# MsrA minibinder: mutant log

The target is peptide methionine sulfoxide reductase MsrA from the Terrabacteria group.

Target sequence: MATIYLAGGCFWGVEKYMSEVNGVLNAEAGYANGNTDSPTYGDVSSGRSGYTETVRVDYDSTVAPLPFLLDLFYKAIDPTSLNRQGNDVGTQYRSGIYYSDPADRAVIERSLAQLQEGYDKPIAVEARPLTSYTPAEEYHQDYLDKNPGGYCHISPGLFKDAAAAKPDASQLPTAGAGSQDTTTE

Starting design, a 69-residue minibinder: MTELERRMAEVRRRAARLNEEFLREQGIDPDNMTEEERQLYARYRSLAPFALFEEMGFSEEEKTAYVNQ

Here is the predicted structure of the unmutated complex.
């Protein structure tokens, strides 16, 4: 089991989107990388606490490797948008990838470098160590499951795409000796 | 009706009035919204109860009960 923290605007939509992905074991709405203790939704919504609305993603890396998760995540956001996604404007809605395992840094940097090749504008997704994290209040968890008509900046077709997605060969770690591609050649 | 149920019903009533006022103030026809209007209204409608929770002094347990119903 591995963990990554993804910030892509309102965490209701990002939580739901990541929860649809095969290999994601848990998605939790929370607040990351601010400069106060024990932030509440009100504190974060003010834009003054430095916190980002973030989703903690626990995943099985053998089913959903980190490069695969990141490629899906970029599809759910505008990765060139600075401090904004959809109708949500403010530093709490900035895009970011926060890691707690130092080994993930190189994977994330390669993923962002590859992403940049498809954009003329600078990628605005930050990549930083996780320095603080507080789970959001219970009423924010699984919000779109509890409230299907609730606000979401992510298009419905993307949820369907996430549920059907599978990593391609370039996103998988190299298997040990004796592994074979089961696809007929 | 329990006190929790009464308080939740009050949030629903106040939120409904706030939502109606928002539509009127924005000039949005609820029967013929553009996609931009639909998104704007969905955002407002989703956030209005949170403002009411603060105004009415809802506990964390009460907020959870409201969202989970």
């Amino acid at each position: 089991m591995a963990t990554i923290y993804l910030a892509g605007g309102c965490f209701w939509g990002v939580e739901k989107y990541m929860s649809e992905v095969n290999g994601v074991l848990n998605a939790e709405a929370g607040y990351a990388n601010g400069n106060t203790d024990s932030p509440t939704y009100g504190d974060v919504s003010s834009g003054r606490s430095g916190y980002t609305e973030t989703v903690r993603v626990d995943y099985d890396s053998t089913v959903a490797p980190l490069p695969f998760l990141l490629d899906l995540f970029y599809k759910a956001i505008d990765p060139t948008s600075l401090n904004r996604q959809g109708n949500d404007v403010g530093t709490q809605y900035r895009s970011g990838i926060y890691y707690s395992d130092p080994a993930d840094r190189a994977v994330i940097e390669r993923s962002l470098a590859q992403l940049q090749e498809g954009y003329d504008k600078p990628i605005a997704v930050e990549a930083r160590p996780l320095t603080s994290y507080t789970p959001a209040e219970e009423y924010h968890q699984d919000y779109l499951d509890k409230n299907p008509g609730g606000y979401c900046h992510i298009s419905p077709g993307l949820f369907k795409d996430a549920a059907a997605a599978k990593p391609d060969a370039s996103q998988l770690p190299t298997a040990g000796a004796g592994s074979q591609d089961t696809t007929t050649e | 009706m329990t006190e929790l149920e009464r308080r939740m019903a009050e949030v629903r009533r106040r939120a409904a009035r706030l939502n109606e006022e928002f539509l009127r103030e924005q000039g949005i026809d609820p029967d013929n919204m553009t996609e931009e209007e639909r998104q704007l209204y969905a955002r407002y409608r989703s956030l209005a109860p949170f403002a009411l929770f603060e105004e009415m002094g809802f506990s964390e347990e009460e907020k959870t009960a409201y969202v989970n119903q």

Every structure and every effect on binding described here was computed by a structure prediction model; none was measured in a laboratory.

## 1. Q39M

The Q39M mutant of the binder had a predicted affinity about equal to that of the starting design, which stayed on as the working design. Gln39 sits on the binder's helix 2, where it only grazed the target's Asn87, Tyr151 and Cys152. Met39 settled more firmly against Tyr151. The likely reason for the tie is that a greasy side chain gained some contact with the aromatic ring but gave up the polar character of Gln at the edge of the interface.

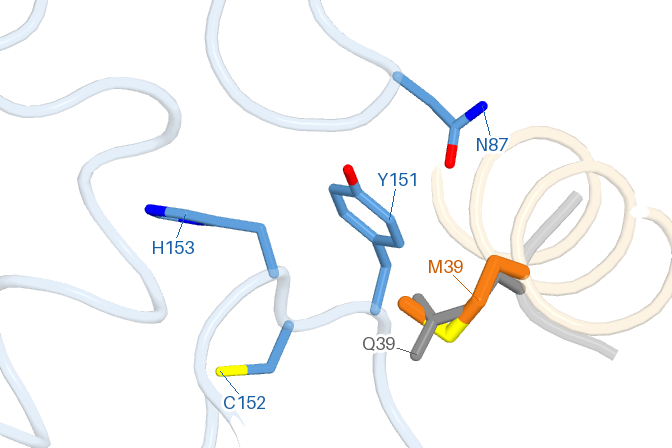
Close-up of Q39M on the binder, with target residues Asn87, Tyr151, Cys152 and His153. In every panel, a dashed line is a polar contact in that particular model; only those that persist from model to model count as bonds in the text.

## 2. E60W

This mutant carried E60W, and in the model it appeared to impair binding, so the working design was unchanged. Glu60 lies on the binder's helix 3, close to the target's Glu137, where two negative charges face each other. Trp60 removed that repulsion, yet the model could no longer place the binder with any confidence. Perhaps the large, rigid ring system was simply too big for this spot.

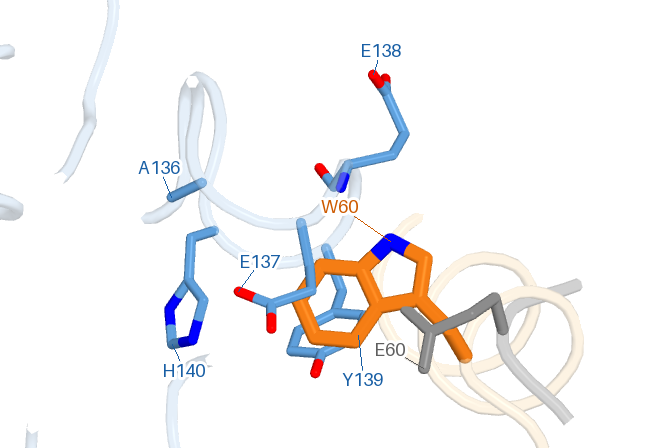
Close-up of E60W on the binder, laid onto the earlier design's pose, with target residues Ala136, Glu137, Glu138, Tyr139 and His140.

## 3. R45Y

The R45Y swap seemed to do nothing to predicted binding, and the working design stayed as it was. Arg45, on the binder's helix 2, used its side chain to hydrogen-bond to the backbone of the target's Gly149. Tyr45 had no lasting contact with the target. Losing a hydrogen bond without a predicted penalty suggests that this one contributed little, perhaps because it sat in a loop region open to water.

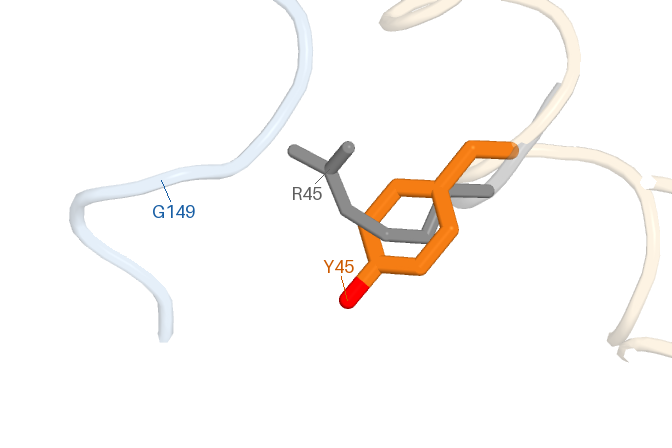
Close-up of R45Y on the binder, with target residue Gly149.

## 4. V67E

It seemed that V67E, placed in the working design, was unfavorable to predicted binding, and it was not kept. Val67 is on the binder's helix 3, where it nestled against the target's Tyr139, Tyr143 and Lys146. With Glu67 the model gave no dependable placement. A negative charge might have been expected to suit Lys146, but the likelier story is that a charged group fitted poorly against two tyrosine rings.

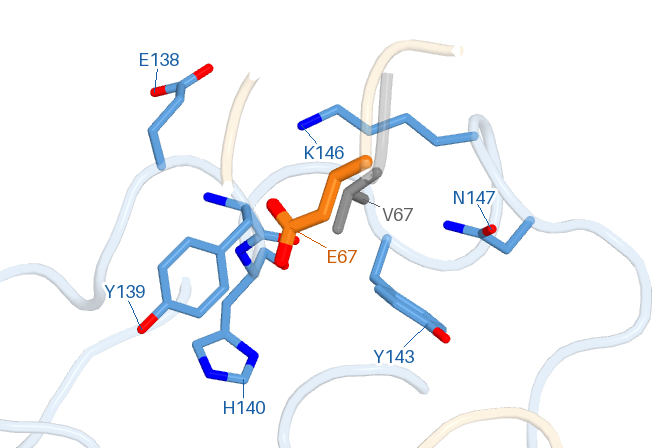
Close-up of V67E on the binder, laid onto the earlier design's pose, with target residues Glu138, Tyr139, His140, Tyr143, Lys146 and Asn147.

## 5. E60P

The E60P mutant was predicted to lose affinity for the target, so Glu60 remained in the working design. This was the same helix 3 position, facing the target's Glu137. Pro60 also took away the like charge, but again the binder's placement became uncertain. Proline fits badly within most helices, so the swap probably disturbed the helix that carries several of the binder's contacts.

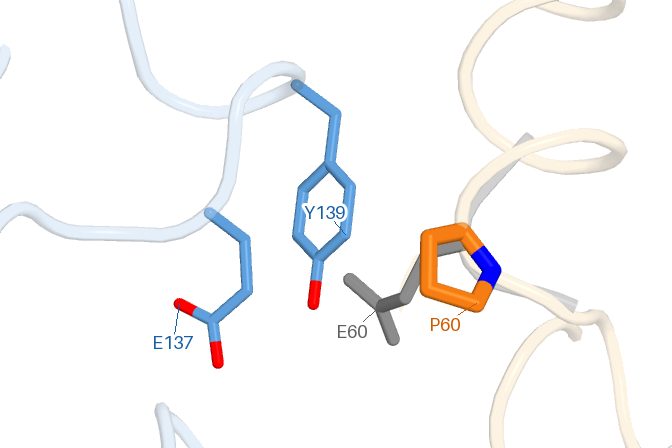
Close-up of E60P on the binder, laid onto the earlier design's pose, with target residues Glu137 and Tyr139.

## 6. K63R

The K63R mutant of the binder had a higher predicted affinity than the working design and replaced it. Residue 63, on helix 3, rested against the target's Tyr139 both before and after the swap. Arg kept the positive charge while offering a flat, broader end group, which may suit an aromatic ring better than the amine of Lys. Elsewhere, the binder's Arg43 gained a hydrogen bond to the backbone of Asn87, while its Asn68 lost one to Lys146.

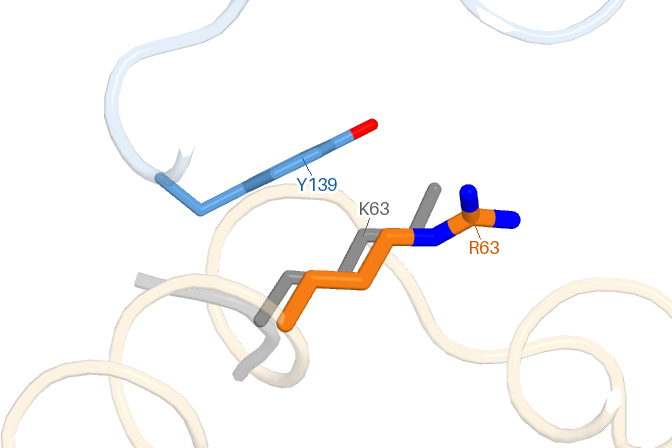
Close-up of K63R on the binder, with target residue Tyr139.

## 7. P49M/F53W/G57E

This mutant combined P49M, F53W and G57E, and in the model it appeared to enhance binding; all three swaps went into the working design. Pro49 and Phe53, on the binder's helix 2, and Gly57, in the loop after it, had all lacked steady contact with the target. Met49 now lightly touched Tyr143, and Trp53 lay against Tyr139, while Glu57 still reached nothing. The binder's Thr64 also gained contact with Glu138, and its Asn68 regained the hydrogen bond to Lys146. In exchange, Ser46 lost its hydrogen bond to the Tyr151 backbone, Leu47 its contact with Trp12, and Phe50 its contact with Tyr143. The added aromatic surface of Trp53 is a plausible source of the gain, but the three swaps were never separated.

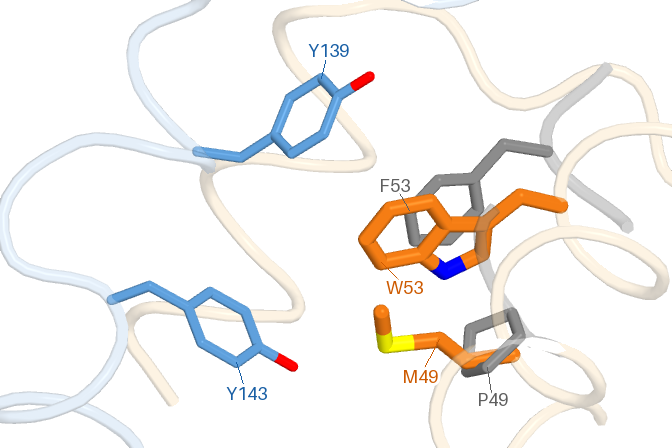
Close-up of F53W and P49M on the binder, with target residues Tyr139 and Tyr143.

## 8. R38N

The R38N swap seemed to hurt predicted binding, and Arg38 stayed in the working design. This helix 2 residue had no steady contact with the target, and neither did Asn38. The changes appeared elsewhere: the binder's Glu35 gained a hydrogen bond to the target's Ser155, while its Arg63 lost one to Tyr139. That loss may account for part of the drop, but the contacts at position 38 itself do not explain it.

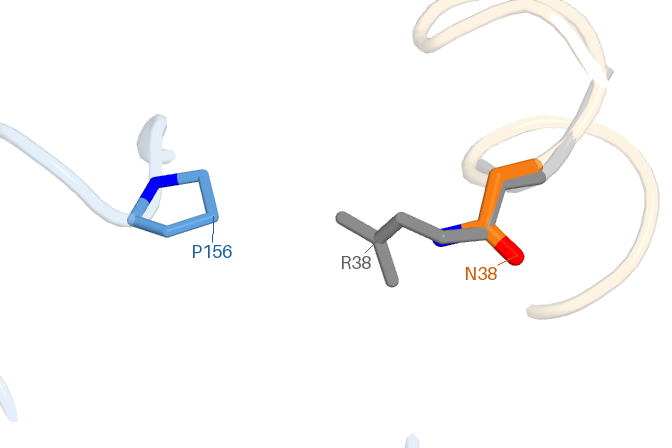
Close-up of R38N on the binder, with target residue Pro156.

## 9. P30E/E60N

It seemed that P30E/E60N, placed in the working design, was favorable to predicted binding, and both swaps were carried forward. Position 30 is in a binder loop and had no steady contact with the target as either Pro or Glu. On helix 3, Glu60 had been resting against the target's Glu137, and Asn60 kept that contact. Asn is neutral and similar in size to Glu, so relief of charge repulsion is a reasonable guess, though the pair was not split. The binder's Val67 lost its contact with Tyr139 along the way.

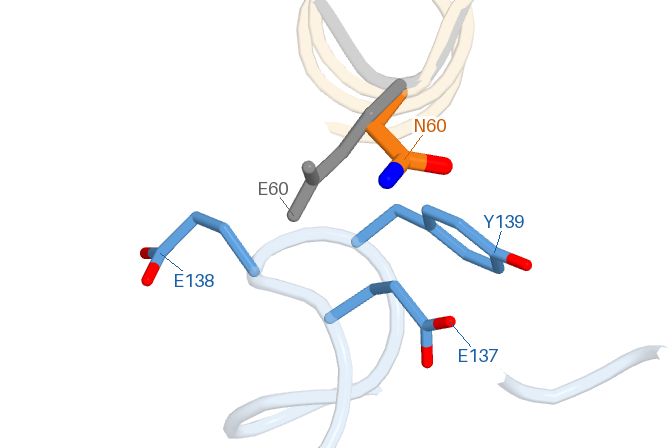
Close-up of E60N on the binder, with target residues Glu137, Glu138 and Tyr139.

## 10. R43I/M49F/V67E

The R43I/M49F/V67E mutant was predicted to lose a great deal of affinity, and none of its swaps was kept. On helix 2, Arg43 had paired with the target's Asp88, hydrogen-bonded to the backbone of Asn87 and lain against Asn87 and Tyr151; Met49 had touched Tyr143. On helix 3, Val67 had contacted Tyr143 and Lys146. With all three replaced, no reliable placement remained. Ile43 cannot pair with an acid, and V67E had already looked harmful alone, so either could have contributed; the share of M49F is unknown.

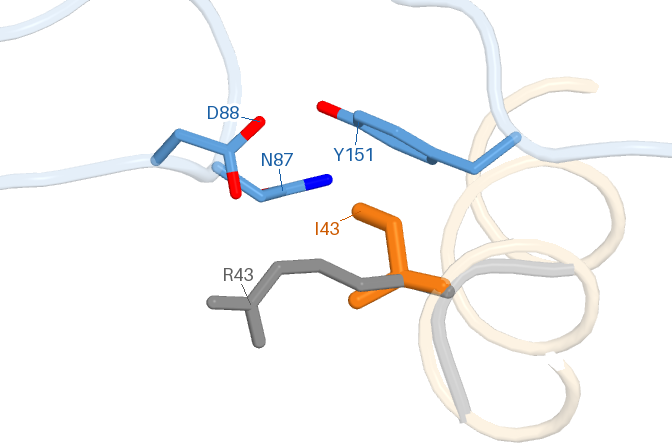
Close-up of R43I on the binder, laid onto the earlier design's pose, with target residues Asn87, Asp88 and Tyr151.

## 11. F50K/R63S

The F50K/R63S mutant of the binder had a far lower predicted affinity than the working design, which was retained. Phe50, on helix 2, sat among the target's Trp12, Tyr41, Tyr139 and His140. Arg63, on helix 3, lay against Tyr139 and hydrogen-bonded to it. Neither replacement had a trustworthy position in the model. Lys50 put a charge where an aromatic ring had been, and Ser63 was too short to replace Arg's reach; the two effects cannot be told apart.

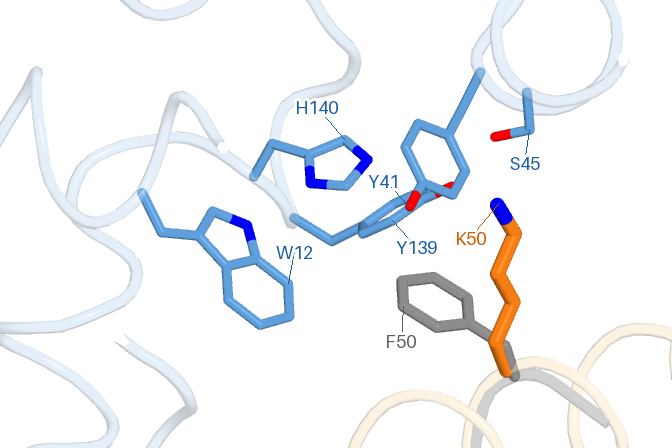
Close-up of F50K on the binder, laid onto the earlier design's pose, with target residues Trp12, Tyr41, Ser45, Tyr139 and His140.

## 12. R45E

This mutant carried R45E, and in the model it appeared to impair binding severely, so Arg45 stayed. Its side chain had hydrogen-bonded to the backbone of the target's Gly149; with Glu45, the predicted placement fell apart. Tyr45 had also given up that bond, in an earlier working design, at no clear cost. The reversal of charge is therefore a likelier culprit than the missing bond.

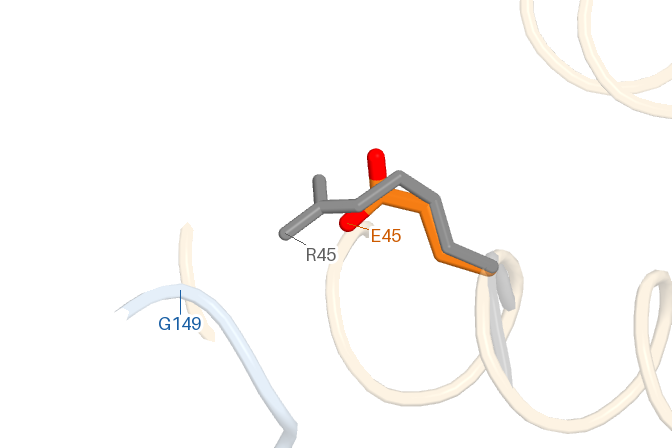
Close-up of R45E on the binder, laid onto the earlier design's pose, with target residue Gly149.

## 13. R43H

The R43H swap seemed to help predicted binding, and His43 entered the working design. Arg43 had contacted the target's Asn87 and Tyr151, formed a salt bridge with Asp88 and hydrogen-bonded to the Asn87 backbone. His43 kept the contacts with Asn87 and Tyr151 and held Asp88 through a hydrogen bond, but lost the bond to the backbone. Its aromatic ring may suit Tyr151 while still offering Asp88 a polar partner.

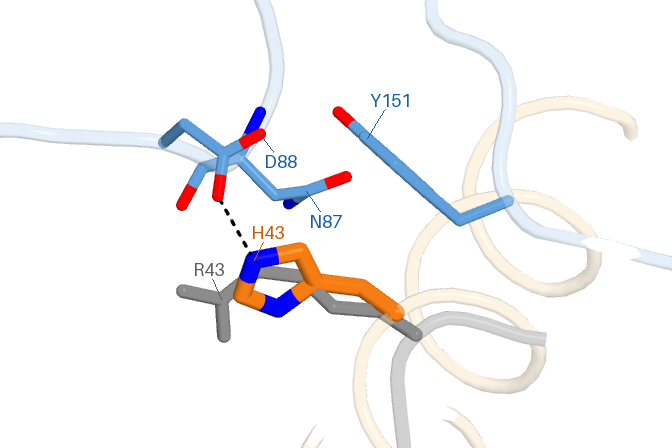
Close-up of R43H on the binder, with target residues Asn87, Asp88 and Tyr151.

## 14. F50Y/R63K

It seemed that F50Y/R63K, placed in the working design, was strongly unfavorable to predicted binding, and both swaps were dropped. Phe50 had been in contact with the target's Trp12, Tyr41, Tyr139 and His140, and Arg63 with Tyr139. Tyr50 kept an aromatic ring but added a polar hydroxyl, which may have been poorly tolerated there. Lys63 restored the residue of the starting design, already predicted to be weaker than Arg. The model found no settled placement, and the blame cannot be divided.

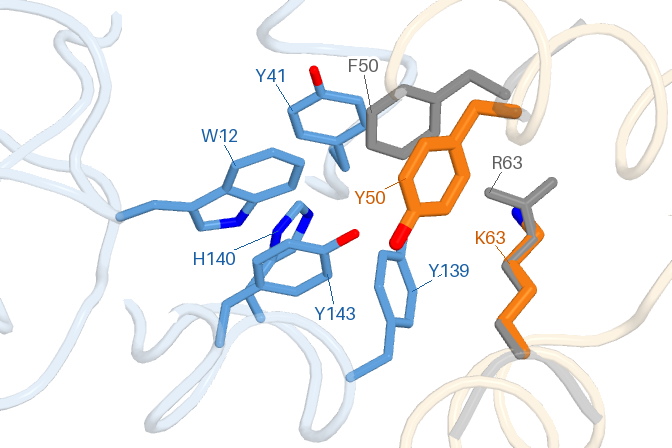
Close-up of F50Y and R63K on the binder, laid onto the earlier design's pose, with target residues Trp12, Tyr41, Tyr139, His140 and Tyr143.

## 15. R45E/T64I

The R45E/T64I mutant was predicted to lose much of its affinity, and the working design stood. Arg45 had bonded to the Gly149 backbone, while Thr64, on helix 3, had touched the target's Glu138 and hydrogen-bonded to the backbone of Tyr139. Ile64 has no side-chain group able to form such a bond. R45E had been just as damaging alone, however, so this mutant says little about T64I.

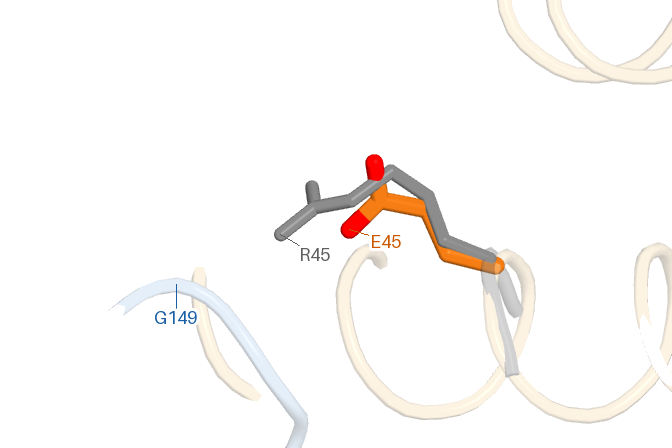
Close-up of R45E on the binder, laid onto the earlier design's pose, with target residue Gly149.

## Final design

The best design overall was the working design after R43H, carrying P30E, R43H, P49M, F53W, G57E, E60N and K63R. Its predicted affinity was far better than that of the starting design, and its modelled interface was confident.

Final design: MTELERRMAEVRRRAARLNEEFLREQGIDEDNMTEEERQLYAHYRSLAMFALWEEMEFSNEERTAYVNQ

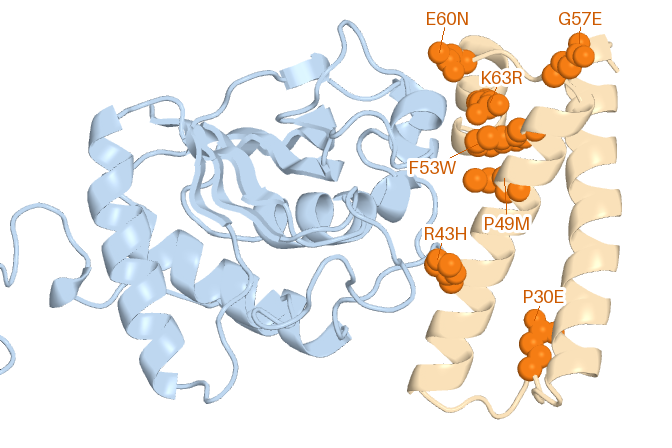
The whole final complex, with the target in pale blue, the binder in pale orange and the side chains that differ from the start as orange spheres.

## What this target wants from a binder

The predictions favor two binder helices that meet the target's aromatic residues with well-matched side chains. Position 50 appears to want Phe, among Trp12, Tyr41, Tyr139 and His140; Lys and Tyr both failed there, though each came with a change at 63. Position 63 favors Arg over Lys against Tyr139, the one comparison made in isolation. Position 67 favors a small greasy residue such as Val beside Tyr143 and Lys146, and Glu should be avoided. Trp53 and Met49 may add useful contact with Tyr139 and Tyr143, but they were only credited together with G57E.

Around the polar loops, position 43 favors His, which reaches Asp88 and Tyr151; Arg was workable, and Ile is doubtful. Position 45 tolerated Arg or Tyr, but not Glu. Near Glu137, position 60 is best kept modest in size and suited to a helix: Asn looked promising alongside P30E, whereas Trp and Pro did not. Position 39 accepted either Gln or Met, and Arg38 is worth keeping even though its contacts do not show why.